Scientist: The target is a transcription elongation factor GreA/GreB C-terminal domain-containing protein from Cystobacterineae.

Target sequence: MSHSYARDMDKVFLTSQLAGKLKNLYEQALRSATDARTDARSGAPRAVNLAAATRNRLEAAQAAWEAVADFKPTPLLKGERIKLGSLVEVEDGEGGKTLFIAPAGAGEELEGPGGDGLFQVVTPVSPLGKGLLGKKVGDVVEVMVKGELTEWDITWAA

Starting nanobody: EVQLVESGGRLVRTGGSLRLSCAASGDIKRIIYVGWFRQAPGKEREVVAEITVLVGYTWHADFVKGRFTISRDNAKNTVYLQMNSLKPEDTAVYYCAADKIGSKSEEDEHWGQGTQVTVSS

Here is the predicted structure of the unmutated complex.
């Protein structure tokens, strides 16, 4: 499997795909918040609490979608440390995965052009994404997930 | 900062029609809802209709259903209220208000100055 498919053109494709997924989530959250807002206008006491909770989810979803929709990833320059917008390959001794560090959408899975390749989204605040920022190929990132410590070797970046 | 300017209010006869406009300008990014509200003398302000600006979902108060229709033109950043079959009890100052993500404080809504609608017998 070649790393050549992880070029700048792939980053634009991945970012657009992620923005589309986040837009869909935003529209779902908007429907829920709008329904709850309408129910609260009827004066039902429980409807007021639901309207607040769905509003919070809506605000988070809109912020996430806008952060990615406005995002313009740039190439990783020679000598540059891993940054927002990087594509990163990591391995833990049992397997590897390719990550896209994006402003939002942690946990989303993306496909490259033509369905080629699988990319997991991490963010600067998610455990693995936070650990990757500022690192270089050859570095190790330690992440605690579900009470287990995992060490990830950084094997490639772009 | 968001600025809202209402227009179109005037004197009309019972049974008449009128279209109000709410033009938004300034920092309009992240506006979620635009609504029309009205306040008659001596009464509390009440919500008339509301629209989600991105998707276009609409809501209308029961007292105006079938008579009033909220709509939008996102290219002009303008929300409209088409008012048909007007009654004297529709007489009020009509305000538009925008509910914006990221607003801090009780002023999560931004208000225009209002436009007077008067419905005569």
């Amino acid at each position: 499997m070649s790393h050549s498919y992880a070029r700048d053109m792939d980053k634009v494709f991945l970012t657009s795909q992620l923005a589309g997924k986040l837009k869909n989530l935003y529209e779902q959250a908007l429907r829920s918040a709008t329904d709850a807002r309408t129910d609260a206008r009827s004066g039902a006491p429980r409807a007021v609490n639901l309207a607040a909770a769905t509003r919070n989810r809506l605000e988070a979803a809109q912020a996430a979608w806008e952060a990615v929709a406005d995002f313009k990833p740039t190439p990783l320059l020679k000598g540059e440390r891993i940054k927002l917008g990087s594509l990163v390959e990591v391995e833990d001794g049992e397997g590897g995965k390719t990550l896209f560090i994006a402003p939002a959408g942690a946990g989303e899975e993306l496909e490259g052009p033509g369905g080629d390749g699988l990319f997991q989204v991490v963010t600067p605040v998610s455990p693995l994404g936070k650990g990757l920022l500022g690192k270089k190929v050859g570095d190790v990132v330690e992440v605690m997930v579900k009470g287990e410590l995992t060490e990830w070797d950084i094997t490639w970046a772009a | 900062e968001v600025q809202l300017v209402e227009s179109g209010g005037r004197l009309v006869r019972t049974g008449g029609s009128l279209r109000l406009s709410c033009a938004a300008s300034g920092d309009i990014k992240r506006i979620i809802y635009v609504g029309w509200f009205r306040q008659a003398p001596g009464k509390e302000r009440e919500v008339v209709a509301e629209i989600t600006v991105l998707v276009g979902y609409t809501w209308h108060a029961d007292f105006v259903k079938g008579r009033f229709t909220i709509s939008r033109d996102n290219a002009k950043n303008t929300v409209y209220l088409q008012m048909n079959s007007l009654k004297p009890e529709d007489t009020a100052v009509y305000y538009c208000a925008a509910d914006k993500i990221g607003s801090k404080s009780e002023e999560d809504e931004h208000w225009g100055q209002g436009t007077q609608v008067t419905v005569s017998s």

Colleague: All structures and outcomes here are computed predictions, untested by experiment.

Scientist: Numbering sequentially along each chain, is the nanobody substitution K100->L neutral for binding?

Colleague: Yes, it is predicted to be about neutral, so the starting design remains our template. In CDR3, K100 only grazes target R55, while L100 forms a backbone hydrogen bond with it. Elsewhere, binder R30 loses its salt bridge to target E66.

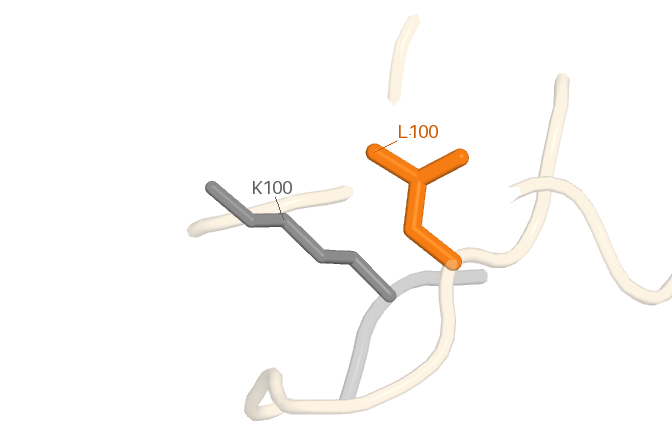
K100->L, with the old side chain gray and the new one orange; target residues, blue in close-ups, are too distant to appear here. These views use one predicted model apiece and draw its polar contacts as dashes; some don't hold up in repeat predictions, and the text doesn't count them.

Scientist: What does Y33->E/E50->D/Y57->E do to affinity?

Colleague: It reduces predicted affinity. In the template, Y33 in CDR1 hydrogen-bonds to target T34 and packs against T34 and R37. In CDR2, E50 forms salt bridges with target R37 and R41, and Y57 hydrogen-bonds to target R31. The variant cannot be placed reliably. Extra acids might seem suited to these arginines, but they probably cannot replace two rings and the reach of glutamate.

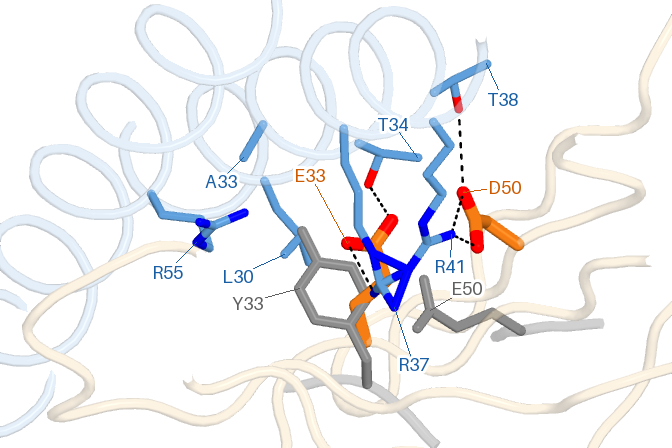
Y33->E and E50->D, with target residues including T34, R37 and R41.

Scientist: Consider D108->Y. Does it raise, lower or preserve binding?

Colleague: It raises predicted binding greatly, and this variant becomes the template. D108 in CDR3 has no stable target contact, and Y108 merely brushes target R37, so contacts hardly explain the gain. An effect on the loop's conformation is one possibility.

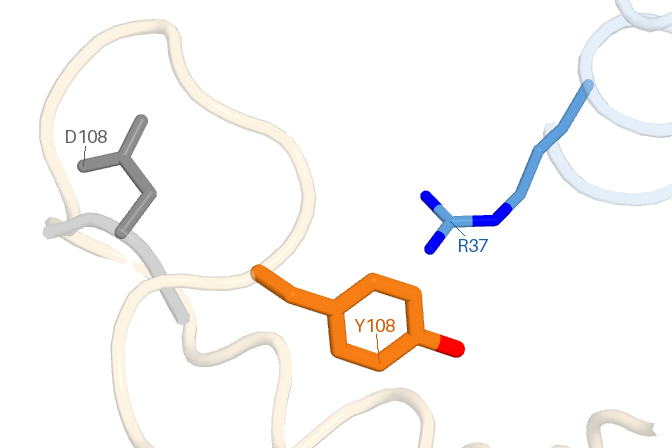
D108->Y beside target R37, with the old binder superimposed on the new pose.

Scientist: Is it correct to say that I32->L outperforms the template?

Colleague: No, it is predicted to underperform by a wide margin. I32 in CDR1 rests against target L58, whereas the leucine variant has no dependable pose. The two side chains are equal in size, which suggests that branching matters here, perhaps for the shape of CDR1.

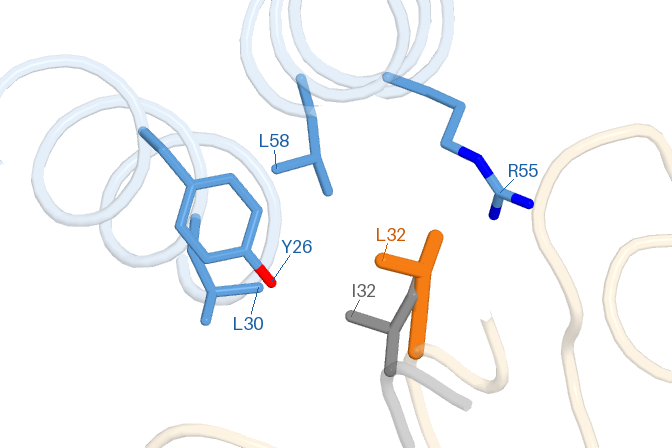
I32->L among target Y26, L30, R55 and L58.

Scientist: Is Y57->R/D99->H/I101->L a neutral change?

Colleague: No, it is strongly detrimental in the prediction. Template Y57 contacts target R31 and T34. In CDR3, D99 forms salt bridges with target R37 and R55, and I101 lies against target E59 and Q62. The variant's contacts are too uncertain to describe. Removing an acid and adding an arginine plausibly suits this arginine-rich patch poorly, though no single substitution can be blamed.

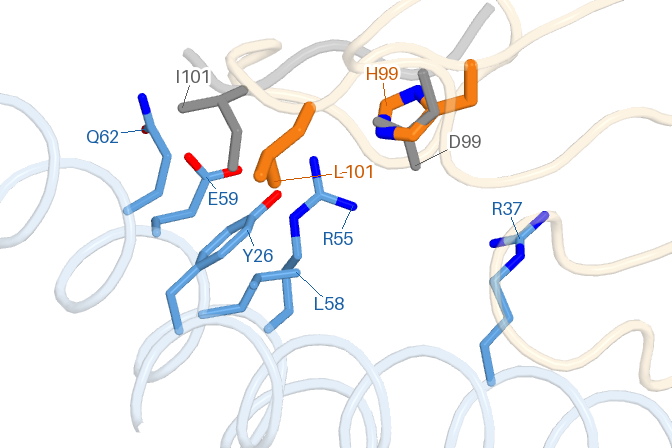
I101->L and D99->H, with target residues including R37, R55, E59 and Q62.

Scientist: What happens to affinity with V55->L/K100->L?

Colleague: Predicted affinity stays about the same, so the template is kept. In CDR2, L55 retains valine's packing against target L30 and adds R31. Binder L100 and G102 gain backbone hydrogen bonds to target R55 and E59, respectively. Binder L54 shifts from target Y26 to L30, binder I101 replaces I32 against target L58, and binder R30 loses its salt bridge. These gains and losses may cancel.

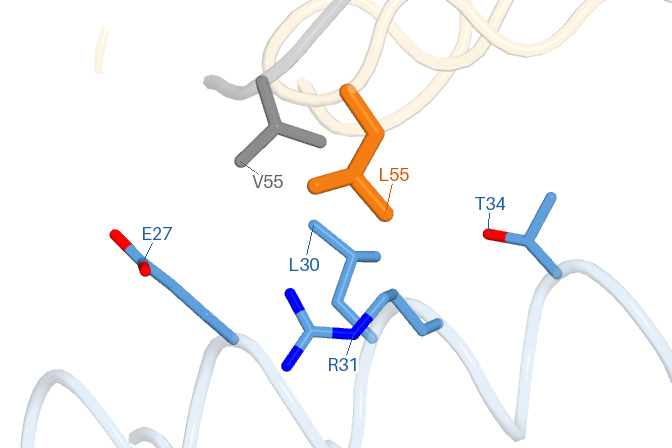
V55->L near target E27, L30, R31 and T34.

Scientist: Consider R30->I. Does binding rise, fall or hold?

Colleague: Modelled binding falls sharply. R30 in CDR1 pairs with target E66, while the uncharged isoleucine finds no lasting contact. Yet that salt bridge also disappears in both neutral rounds, so its loss is an incomplete explanation. A branched, hydrophobic residue may simply suit this loop position badly.

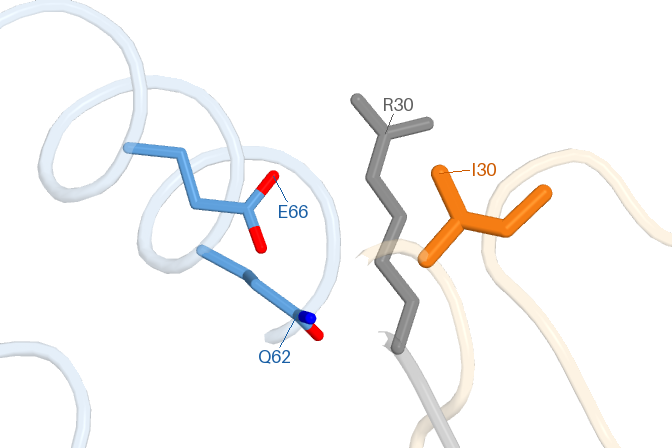
R30->I with target Q62 and E66.

Scientist: Does Y57->W/I101->N/G102->H outperform the template?

Colleague: No, it is expected to bind less well. W57 packs against target L30 and R31 but lacks tyrosine's hydrogen bond. N101 gives up packing against target E59 and Q62 to lie against R55 and hydrogen-bond to its backbone. H102 skims target R55, where glycine skims E59. Losing isoleucine's nonpolar bulk may contribute, but the three effects cannot be separated.

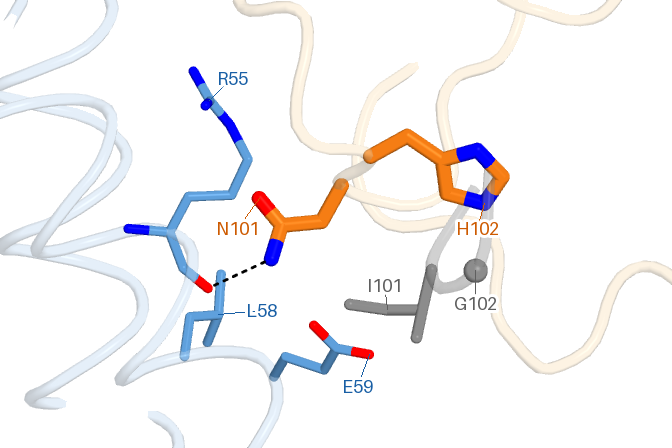
I101->N and G102->H near target R55, L58 and E59, with the old binder superimposed on the new pose.

Scientist: Is Y57->I/K100->L/E106->G neutral as far as binding goes?

Colleague: No, it is predicted to be beneficial, and all three substitutions enter the template. I57 keeps the packing against target R31 and T34 without tyrosine's hydrogen bond. L100 again makes its backbone bond to target R55. In CDR3, E106 has no regular partner, while G106 forms a backbone hydrogen bond with target R37. Binder L54 gains target L30, binder G102 gains a backbone bond to target E59, and binder W59 loses target T38. Glycine may let the loop settle closer, though this round does not isolate it.

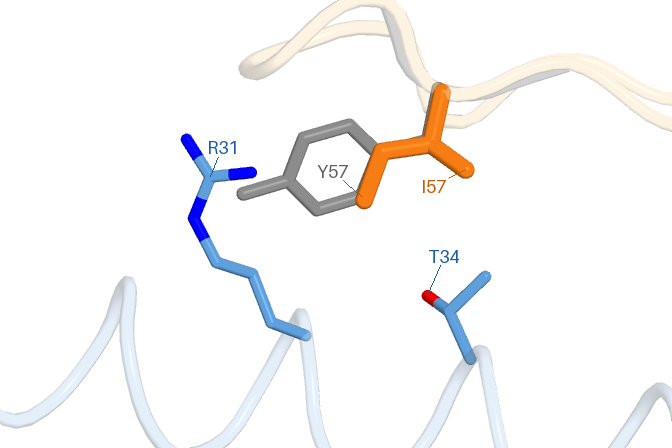
Y57->I beside target R31 and T34.

Scientist: What does Y33->R/E50->D/S103->G do to affinity?

Colleague: It greatly reduces computed affinity, and no trustworthy pose emerges. Template S103 in CDR3 only grazes target R55 and E59, but Y33 and E50 both engage target R37. Arginine at 33 could repel that residue, and the shorter aspartate at 50 may struggle to span target R37 and R41.

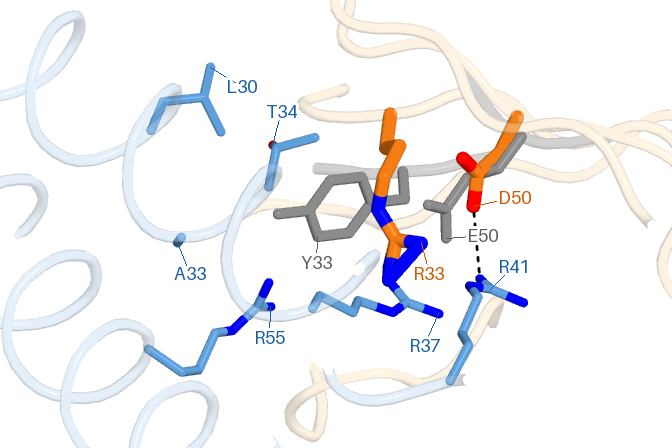
Y33->R and E50->D, with target residues including A33, T34, R37 and R41.

Scientist: Consider I32->L/T52->V/Y108->E. Does it raise, lower or preserve binding?

Colleague: It lowers predicted binding severely. L32 keeps target L58, V52 in CDR2 keeps target T34, and both add packing against target L30. E108 loses tyrosine's light touch on target R37, and binder I57 leaves target T34. These contacts explain little of the drop. Earlier single substitutions cast suspicion on both introducing L32 and removing Y108.

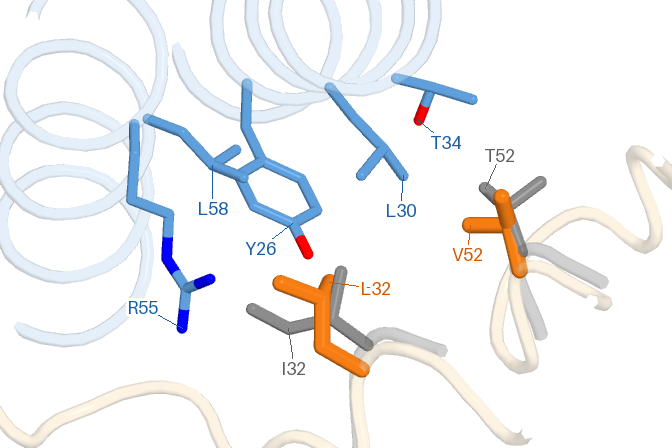
I32->L and T52->V, with target residues including L30, T34 and L58.

Scientist: Is it correct that W59->Q/S103->N binds better than the template?

Colleague: No, it is predicted to bind far worse. W59 in CDR2 lies against target R41. Q59 instead packs against target T34 and T38 and hydrogen-bonds to D35 and T38, while N103 turns a faint contact with target R55 into a backbone hydrogen bond. Binder E50, L54 and I57 lose packing against target R37, L30 and T34, respectively. New hydrogen bonds must replace bonds to water, so they may not repay the lost packing.

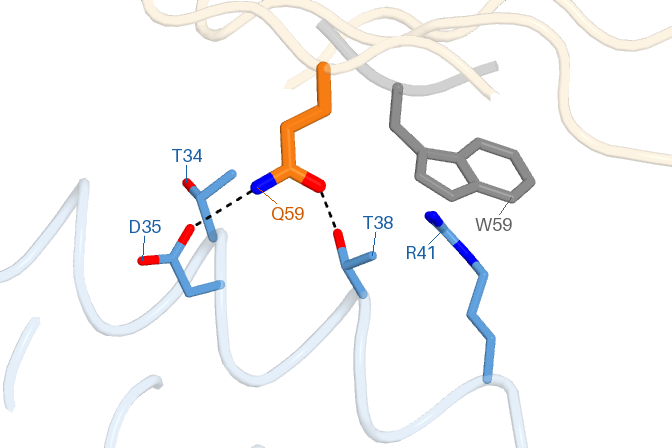
W59->Q with target T34, D35, T38 and R41.

Scientist: Is Y33->D by itself neutral?

Colleague: No, it is highly detrimental to modelled binding, leaving no credible pose. Aspartate is probably too short to reproduce tyrosine's hydrogen bond to target T34 or its packing against T34 and R37. Variants carrying E33 or R33 also fare worse, alongside other substitutions, which fits a need for the ring more than for either charge.

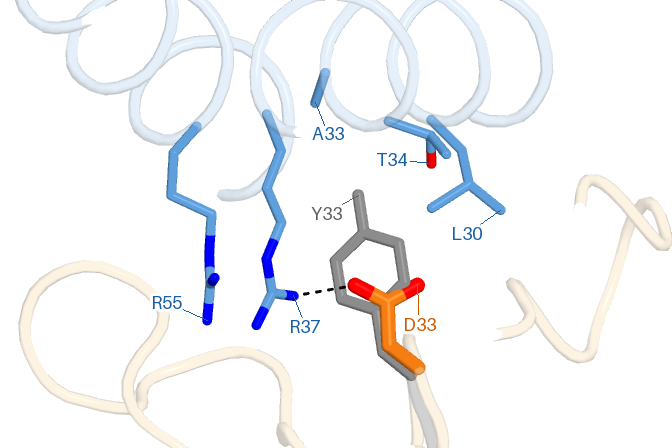
Y33->D, with target residues including T34, R37 and R55.

Scientist: What does V55->L/G106->N do to affinity?

Colleague: It raises predicted affinity, and both substitutions join the template. V55 contacts target E27 and L30, and the longer leucine also reaches R31. N106 trades glycine's backbone bond to target R37 for packing against target R55. Broader packing may explain the gain, but V55->L also appears in a neutral round, so N106 or the changed template may matter.

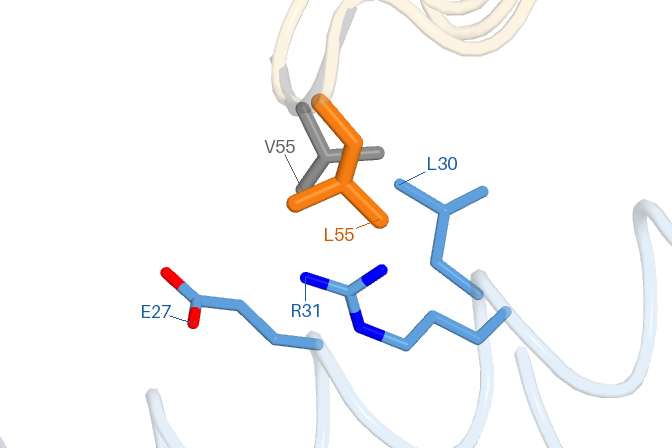
V55->L beside target E27, L30 and R31.

Scientist: Consider T52->N/W59->P/G102->D. Does binding rise, fall or hold?

Colleague: Predicted binding falls steeply, and the variant's placement is uncertain. Template T52 and W59 rest against target T34 and R41, respectively, and G102 makes a backbone bond to target E59. Proline removes the aromatic surface and may distort the backbone, aspartate may repel target E59, and asparagine changes the shape at 52. Any of these could contribute.

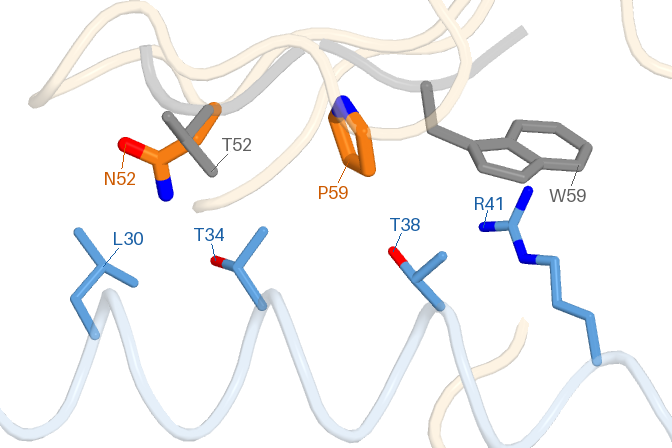
W59->P and T52->N with target L30, T34, T38 and R41.

Scientist: Which design is best overall?

Colleague: The one carrying V55->L/Y57->I/K100->L/E106->N/D108->Y. It is predicted to bind far better than the start, with moderate confidence in its interface.

Its sequence is: EVQLVESGGRLVRTGGSLRLSCAASGDIKRIIYVGWFRQAPGKEREVVAEITVLLGITWHADFVKGRFTISRDNAKNTVYLQMNSLKPEDTAVYYCAADLIGSKSNEYEHWGQGTQVTVSS

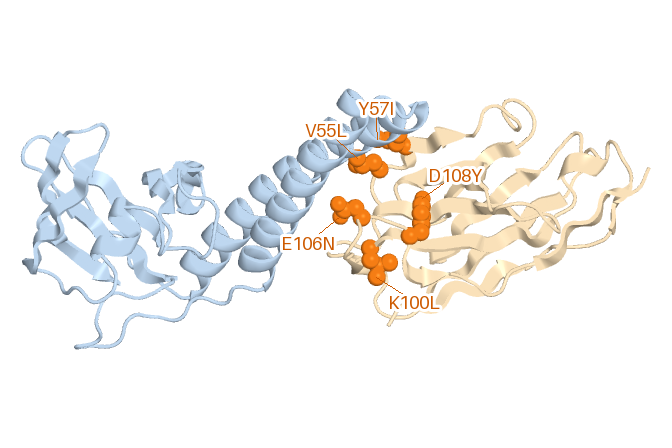
The final complex, with the target pale blue, the binder pale orange and side chains that differ from the start as orange spheres.

Scientist: What does this target want from a binder?

Colleague: The predictions favor well-placed acids surrounded by packing against the target's helices. Binder E50 and D99 pair with the target's R37, R41 and R55 cluster, while aromatic Y33 and W59 cover target T34, R37 and R41. Binder T52 and nonpolar L54, L55 and I57 line the target from Y26 to T34, and binder I32 and I101 meet target L58, E59 and Q62. CDR3 adds backbone hydrogen bonds from L100 and G102, and packing from N106.

They also favor arginine at binder position 30 and tyrosine at 108, although contacts explain neither well. The clearest things to avoid are isoleucine at 30, leucine at 32 and aspartate at 33 or 108. Combined substitutions also argue, less directly, against shortening E50 or replacing W59, D99 or I101.